The target is thioredoxin domain 2 from Prochlorococcus, and the binder was a miniprotein of 64 residues.

Target sequence: MKRLLITLLAFLTFPNVYSSHLNNQRKFIVTSESTKESIELAKYLKNNGVVKYSAYWCPNCLNQSELFGKQAYSELNVVECARDSLDSQTQLCIDKKIKGFPTWEINGRLILGVLSLKELSKLTGFKN

Starting binder: MIKLKFIKEIDLDDFKELIKDMDDFEEILYMLENSNYFMYMDEEGDMYLLYRKNNKIKIYKILQ

Computed backbone of the complex, before any changes:
């Protein structure tokens, strides 16, 4: 959605138009399709305790999710940090000292940024 | 609907100086230069959107 720049402009010009979609704006809409390998990677990451700290309106968080695609992304362990999300875990994000988004937790290490599936595979030993 | 409060605009060079000692300096700069956005959360859980256009960064507070 044009939540990046156009949403900012729409906030300035059309504040009441978006109220009917509140639930849709509190979750990512991932549009890309997953591959078999991305689904297997996502399941592997979850099974190995990997966590993605995310906010549903965060542009780079959406970019990260699109690298997985909709099927693989649904397999991940994702912590929602935005207070106005239905499944918010904001206090956990504060306690973990998350400063930016997205942030990955891998073996107790926090890594800020969008990571390619190849990078995630390398960091976790997927298919090694 | 996401509501934003404009906080300030800062030159990219001044922003780099401001964050130069942060552990994540390079990751933050990379995201701003490649995707134009960086999302920050402070110690109280308040969130901010940083938007880069050209050599300017606009900072907004997310109204939650």
């Amino acid at each position: 959605m044009k939540r990046l720049l156009i949403t900012l402009l729409a906030f300035l010009t059309f504040p009441n138009v978006y109220s009917s979609h509140l639930n849709n704006q509190r979750k990512f809409i991932v549009t890309s399709e997953s591959t078999k390998e991305s689904i297997e990677l996502a399941k592997y990451l979850k099974n190995n305790g990997v966590v993605k700290y995310s906010a549903y309106w965060c542009p780079n968080c959406l970019n990260q999710s699109e690298l997985f695609g909709k099927q693989a992304y649904s397999e991940l362990n994702v912590v929602e940090c935005a207070r106005d999300s239905l499944d918010s875990q904001t206090q956990l994000c504060i306690d973990k000292k998350i400063k930016g988004f997205p942030t990955w937790e891998i073996n107790g290490r926090l890594i800020l940024g969008v990571l390619s599936l190849k990078e995630l595979s390398k960091l976790t030993g997927f298919k090694n | 609907m996401i509501k934003l409060k404009f906080i300030k605009e800062i030159d990219l060079d001044d922003f780099k100086e401001l964050i130069k000692d942060m552990d994540d300096f390079e990751e933050i700069l990379y995201m701003l230069e490649n995707s134009n956005y960086f999302m920050y959360m402070d110690e109280e859980g308040d969130m901010y959107l940083l938007y880069r256009k050209n050599n300017k960064i606009k900072i907004y507070k997310i109204l939650q």

The site ran from the target's Trp57, Cys58, Pro59 and Asn60 across the loop carrying Lys99, Gly100 and Phe101, with Arg83 and Leu112 on its flanks. The binder's second strand paired with that loop through backbone hydrogen bonds, while its second helix lay against Leu112. All structures and binding outcomes here are predictions from modelling, and none was measured. Each design was compared with the working design, the best so far, beginning with the starting binder.

## Design 1: Met31→Val/Ser35→Arg

In the binder's second helix, Met31 packed against the target's Asn60, Leu112 and Gly113, and Ser35 hydrogen-bonded to Asn60. The substitutions were predicted to make a much looser binder. Valine only grazed Asn60, and arginine lay against Asn60 and Val114 without the hydrogen bond. Either loss could have been responsible.

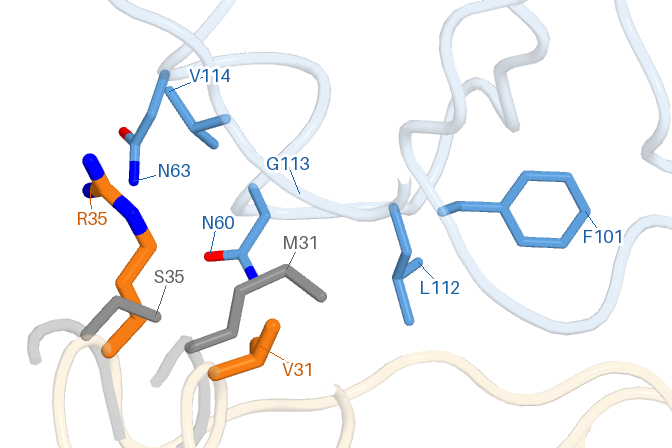
Met31→Val/Ser35→Arg near the target's Asn60, Leu112 and Gly113, with old side chains gray, new ones orange and target residues blue. Each close-up shows one of several predicted models, with close polar atoms joined by dashes; a bond that most other predictions lack is treated as absent in the text.

## Design 2: Met31→Ile/Tyr37→Lys

Met31 was replaced again, along with the second strand's Tyr37, which packed on the target's Pro59 and hydrogen-bonded through its backbone to Asn60. On this prediction, binding would be far weaker. Lysine kept tyrosine's contacts, but isoleucine reached only Leu112 and the binder shifted. A shorter, branched side chain probably could not span the surface methionine covered.

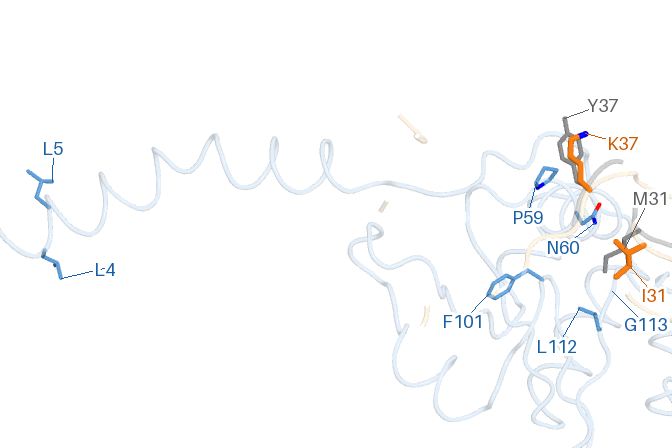
Met31→Ile/Tyr37→Lys with the target's Pro59, Asn60, Leu112 and Gly113.

## Design 3: Tyr37→Trp/Glu43→Asp

The binder's Tyr37 rested on the target's Pro59, and its loop residue Glu43 formed a salt bridge with Lys99. The pair was predicted to reduce affinity. Both new residues kept the old interactions, so the contacts did not explain the decline.

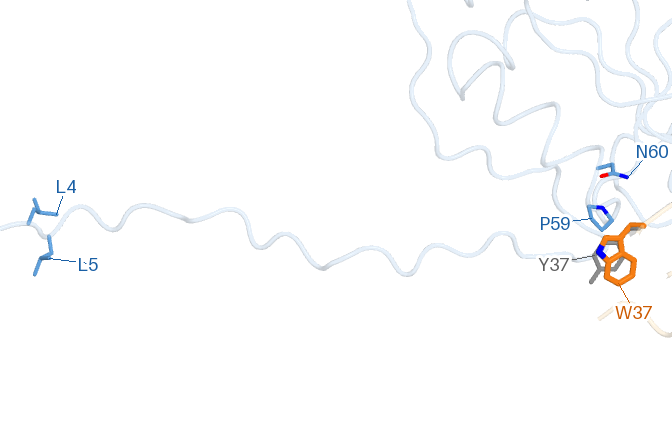
Tyr37→Trp beside the target's Pro59 and Asn60.

## Design 4: Asp46→Tyr/Leu49→Tyr

On the binder's third strand, Asp46 made a salt bridge with the target's Arg83, and Leu49 just brushed Pro59. In the model, the two tyrosines made binding much weaker. Tyr49 packed on Pro59, but Tyr46 hardly met Arg83, and the binder's Met31 lost Asn60. The added bulk may have disturbed the fit.

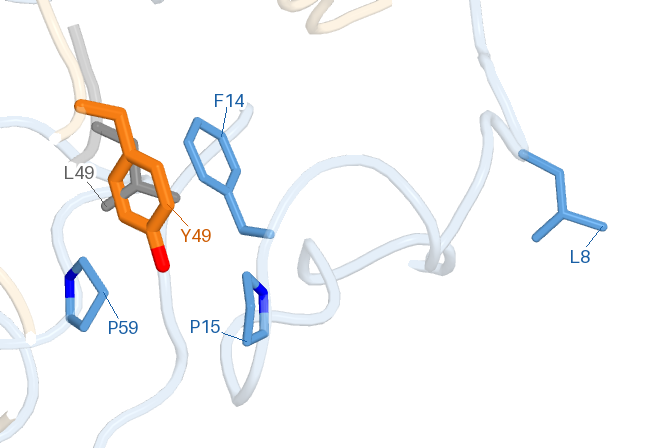
Leu49→Tyr near the target's Pro59.

## Design 5: Ser35→Asp/Gln64→His

The binder's Ser35 hydrogen-bonded to the target's Asn60, and its C-terminal Gln64 lay against Arg83. The predicted effect was far weaker binding. Aspartate touched Asn60 without hydrogen-bonding, and histidine moved over to Asp84. Losing serine's bond was a plausible cause, though inseparable from the terminal change.

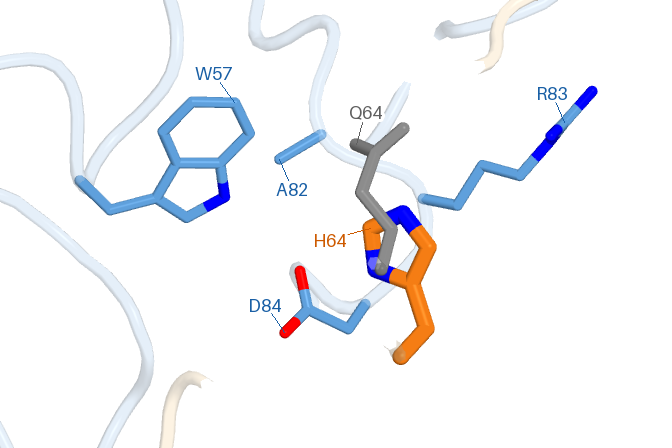
Gln64→His with the target's Arg83 and Asp84.

## Design 6: Met41→Phe/Ile62→Val

The binder's Met41 sat among the target's Cys93, Ile94, Ile98 and Phe101, its backbone paired with Lys99, while Ile62 packed on Trp57. Predicted binding was essentially unchanged. Phenylalanine kept those contacts and added packing on Cys81 and Lys99, and valine still met Trp57. This hydrophobic pocket apparently had room for a ring, but the working design stayed as it was.

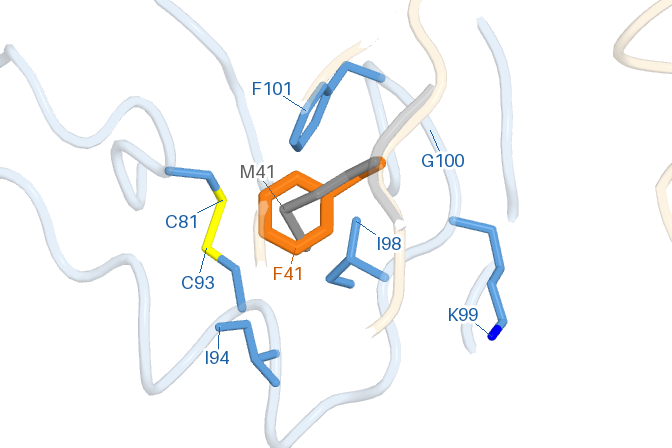
Met41→Phe among the target's Cys81, Cys93, Ile94, Ile98 and Phe101.

## Design 7: Ile2→Pro/Tyr37→Asn

Near the binder's N-terminus, Ile2 packed on the target's Trp57, while Tyr37 contacted Pro59 and Asn60. These substitutions were expected to make a tighter binder, and it became the working design. The binder shifted, with proline still against Trp57. Asparagine kept tyrosine's contacts and added a side-chain hydrogen bond to Asn60. That pairing of amides may have helped, as might a stiffer terminus, but neither substitution was tried alone.

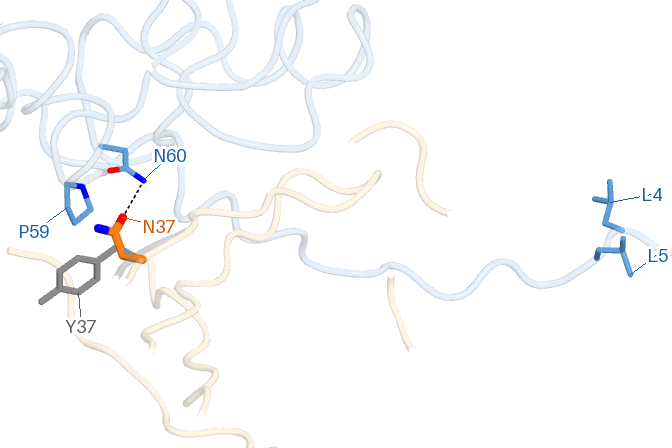
Tyr37→Asn beside the target's Pro59 and Asn60.

## Design 8: Ser35→Asp/Glu43→Gln

In the new working design, Ser35 still hydrogen-bonded to the target's Asn60, whereas Glu43 only skimmed Ile94. Here binding was predicted to weaken. Glutamine was just as peripheral, and aspartate again touched Asn60 without the bond, making position 35 the likelier cause.

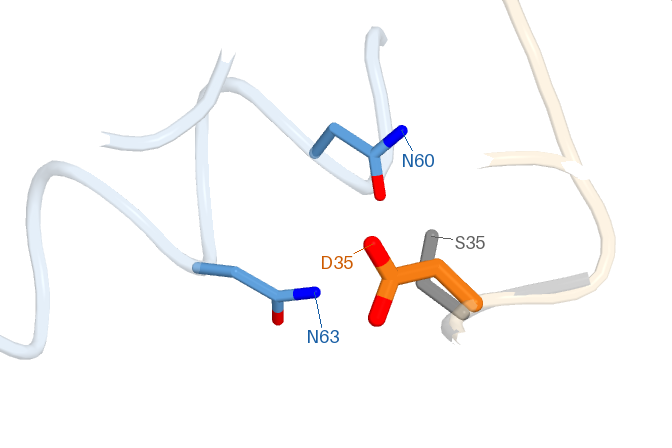
Ser35→Asp near the target's Asn60 and Asn63.

## Design 9: Met31→Tyr/Gln64→Leu

The binder's Met31 covered the target's Asn60, Leu112 and Gly113, and Gln64 packed on Arg83. This combination was predicted to cut affinity sharply. Leucine stayed on Arg83, but tyrosine left Asn60 and Leu112 for Gly113 and Val114, hydrogen-bonding to the latter's backbone. The binder also lost Ser35's bond to Asn60 and the links from Gly45 and Asp46 to Arg83. A rigid ring seemed a poor substitute for flexible methionine.

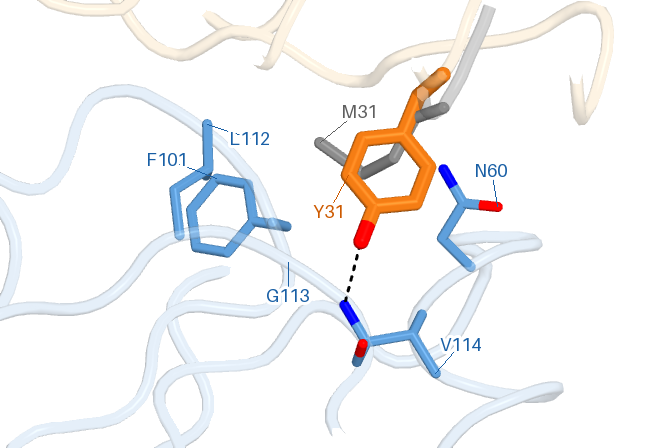
Met31→Tyr with the target's Leu112, Gly113 and Val114.

## Design 10: Ser35→Phe/Tyr40→Trp

The binder's Ser35 bonded to the target's Asn60, and Tyr40 packed against Lys99. The two large aromatics made modelled binding weaker. The binder shifted, phenylalanine lay on Asn60 and Val114, and tryptophan made only glancing contact with Lys99 and Gly100. Packing at position 35 apparently did not replace the hydrogen bond.

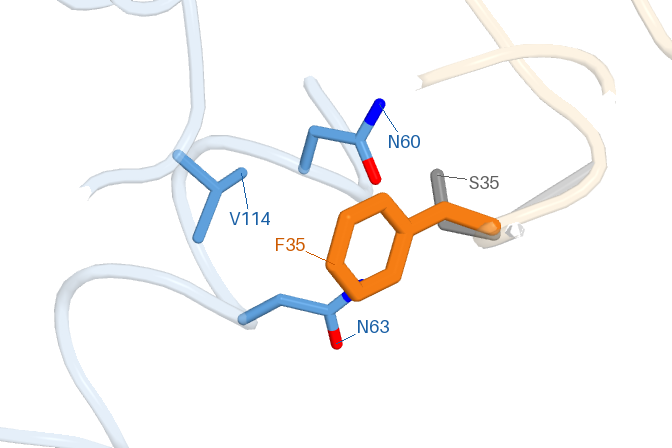
Ser35→Phe near the target's Asn60 and Val114, with the old binder laid onto the new pose.

## Design 11: Pro2→Trp/Phe38→Leu

The binder's Pro2 rested on the target's Trp57, and Phe38, on the second strand, packed against Gly100 and Leu112. The expected effect was a large drop in predicted binding. Tryptophan found no stable partner, leucine retained only Leu112, and the binder moved. Glycine leaves its backbone exposed for a flat ring to cover, so losing phenylalanine plausibly contributed.

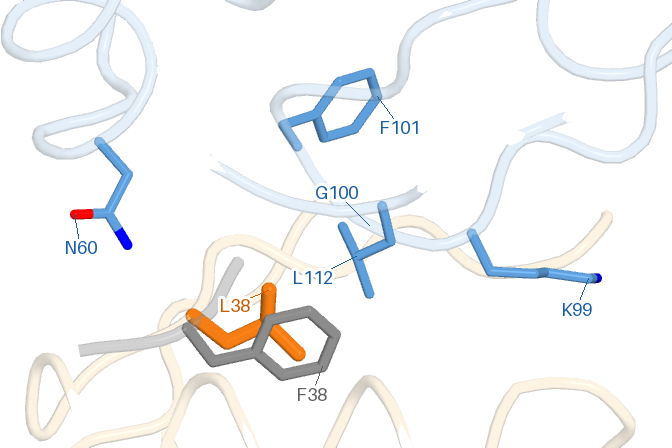
Phe38→Leu with the target's Gly100 and Leu112.

## Design 12: Asn37→Val/Met39→His

The binder's Asn37 hydrogen-bonded to the target's Asn60, and Met39 packed on Trp57, Cys58 and Phe101, its backbone paired with Phe101. The variant was about the same in predicted binding. Valine lost the side-chain bond and histidine traded packing on Phe101 for Pro59, but both kept their backbone bonds. Asparagine's extra bond therefore looked dispensable, unless histidine compensated.

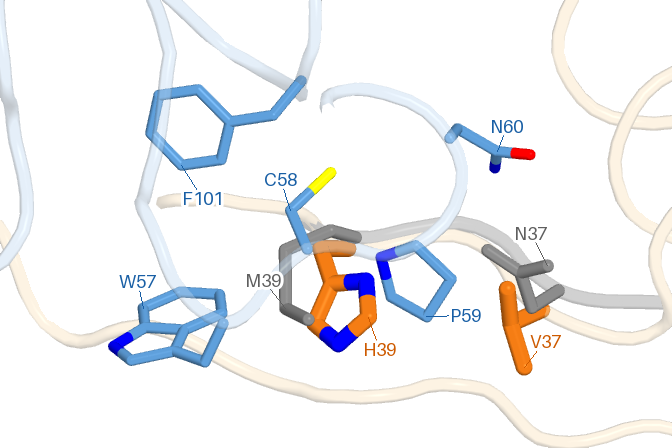
Asn37→Val/Met39→His with the target's Trp57, Pro59, Asn60 and Phe101.

## Design 13: Phe38→Thr/Ile62→Met

The binder's Phe38 lay over the target's Gly100 and Leu112, and Ile62 against Trp57. The substitutions were predicted to give a far looser binder. Methionine still reached Trp57, but threonine lost both partners and merely brushed Phe101 as the binder shifted. This again suggested that position 38 needed its ring.

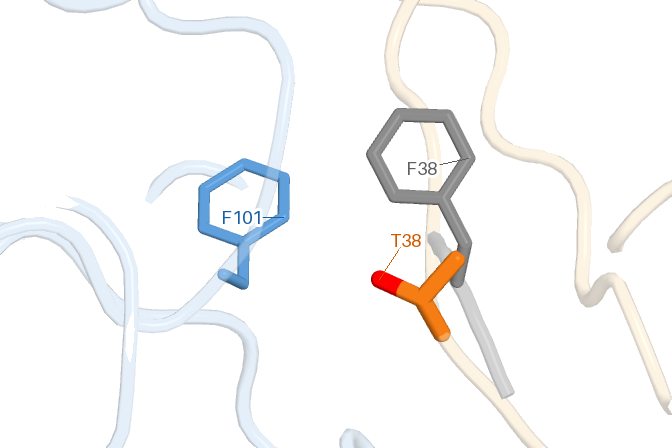
Phe38→Thr near the target's Phe101, with the old binder laid onto the new pose.

## Design 14: Asp46→Gln/Gln64→Thr

Both binder residues met the target's Arg83, Asp46 through a salt bridge and Gln64 by packing. On this prediction, binding would be little different. Gln46 scarcely touched Arg83, and threonine packed on Asp84 instead. The salt bridge seemed to contribute little, as is common where water competes for the charges.

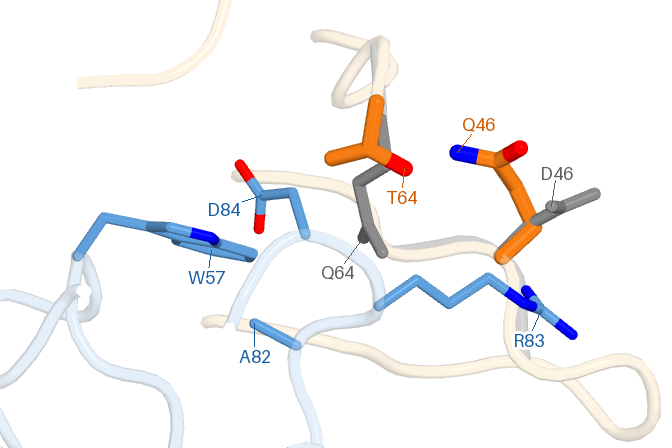
Asp46→Gln/Gln64→Thr with the target's Arg83 and Asp84.

## Design 15: Glu27→Ser/Glu43→Ala

Glu27, in the binder's second helix, packed on the target's Leu112, and Glu43 grazed Ile94. The pair was predicted to be roughly neutral for affinity. Serine kept the packing and hydrogen-bonded to Leu112's backbone, the binder's Ile28 also reached Leu112, and alanine stayed marginal. Neither glutamate appeared essential.

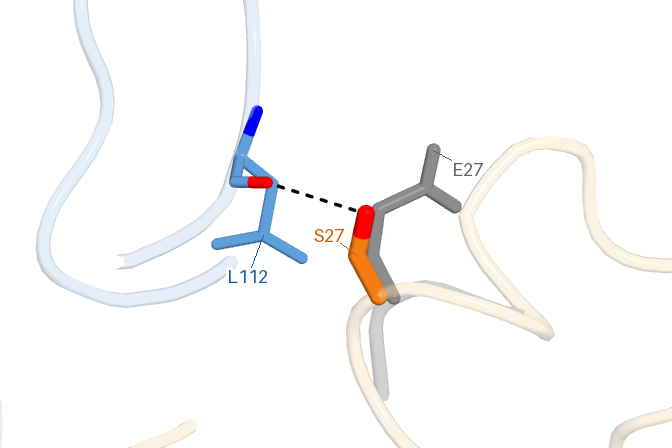
Glu27→Ser beside the target's Leu112.

## Design 16: Glu27→Arg/Met39→Ile

The binder's Glu27 lay against the target's Leu112, and Met39 against Trp57, Cys58 and Phe101. In the model, the substitutions made binding stronger, and both were carried into the working design. Isoleucine kept methionine's contacts and added Pro59. Arginine packed on Leu112 and bonded to its backbone despite the like charge of the target's nearby Arg109, and the binder's Ile28 joined it on Leu112. Serine had made similar contacts without a gain, which hinted that isoleucine, hydrophobic and well suited to a strand, mattered, though it was not tested alone.

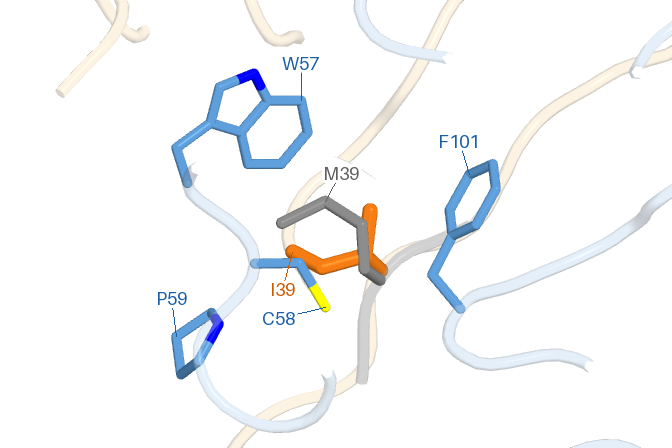
Met39→Ile with the target's Trp57, Cys58, Pro59 and Phe101.

## Design 17: Met31→Val/Ser35→Tyr

The binder's Met31 now packed on the target's Leu112 and Gly113, and Ser35 still bonded to Asn60. The predicted effect was weaker binding. Valine only skimmed Asn60 and Gly113, while tyrosine lay on Asn60 and Val114 without hydrogen-bonding. The loss of methionine's reach and serine's bond again offered an explanation.

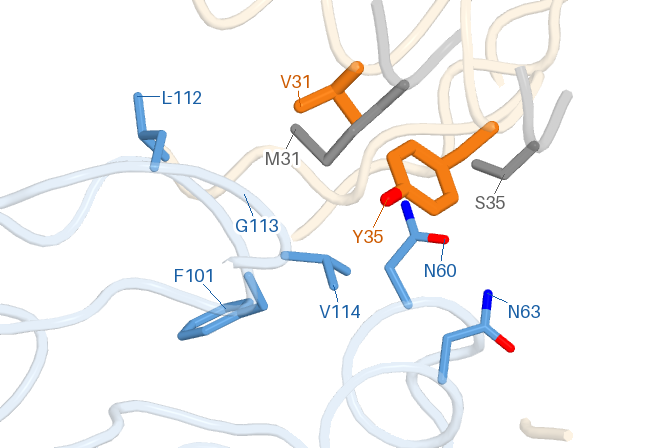
Met31→Val/Ser35→Tyr with the target's Asn60, Leu112, Gly113 and Val114.

## Design 18: Asp24→Glu/Glu26→Pro

The binder's loop residue Asp24 packed on the target's Leu112, while Glu26, early in the second helix, had no stable partner. Predicted binding was largely unchanged, and neither substitution was kept. Glu24 held Leu112 and added a salt bridge to Lys99, with no evident net benefit. Proline made no lasting contact and was perhaps tolerated because helices often accept it near their start.

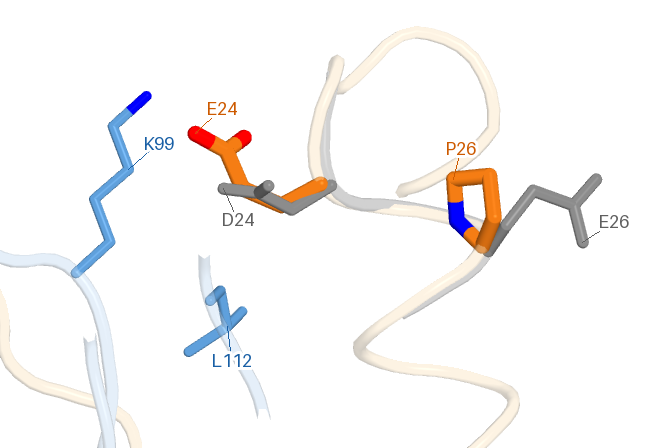
Asp24→Glu/Glu26→Pro with the target's Lys99 and Leu112.

## Design 19: Ile10→Val/Asp46→Glu

Ile10, on the binder's first strand, made no lasting target contact, and Asp46 by now only brushed the target's Arg83. The resulting binder was predicted to be neither tighter nor looser. Valine stayed out of the interface, and the longer glutamate restored the salt bridge to Arg83, again suggesting that this charge pair counted for little.

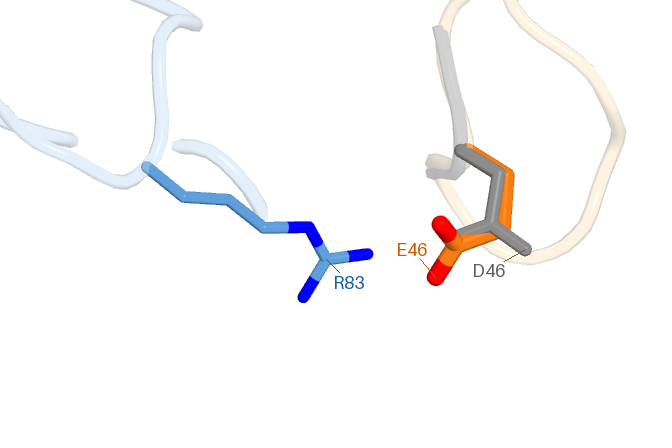
Asp46→Glu beside the target's Arg83.

## What the target wants

The best design was design 16, carrying Ile2→Pro/Glu27→Arg/Tyr37→Asn/Met39→Ile. Its interface was modelled with confidence, and it was predicted to bind better than the starting binder.

Final binder: MPKLKFIKEIDLDDFKELIKDMDDFERILYMLENSNNFIYMDEEGDMYLLYRKNNKIKIYKILQ

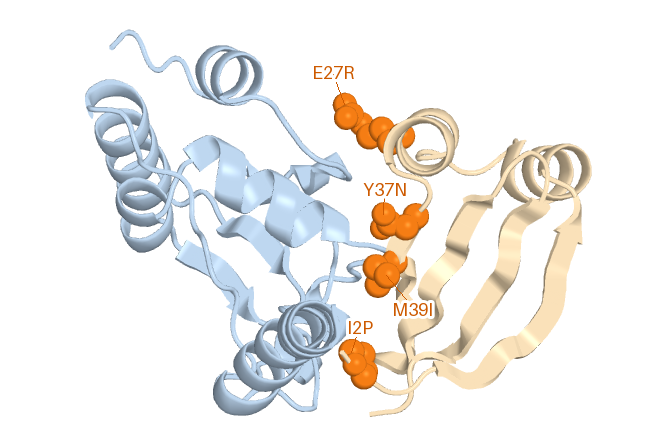
The final complex, with the target pale blue, the binder pale orange and side chains that differ from the start as orange spheres.

The predictions favored a binder strand paired with the backbone of the target's Lys99 and Phe101, with hydrophobic side chains around it. On the binder, that meant phenylalanine at 38 over Gly100 and Leu112, isoleucine at 39 against Trp57 through Pro59, and methionine or phenylalanine at 41 in the pocket by Ile94 and Ile98. Met47 packed on the target's Trp57 and Phe101 but was never varied.

In the binder's helix, they favored long, flexible methionine at 31 against the target's Leu112 and Gly113, and small serine at 35 to hydrogen-bond with Asn60. Asparagine or valine suited binder position 37, and Pro2 and Arg27 each arrived in a favorable pair. Since substitutions always came in pairs, these individual preferences remained inferences.

The changes to avoid were branched or aromatic residues at 31, bulky or charged ones at 35, and loss of the ring at 38, all of which accompanied weaker predicted binding. Added salt bridges to the target's Arg83 or Lys99 brought no clear predicted gain, so the models favored preserving the central packing and the hydrogen bond from Ser35 over adjusting charges at the rim.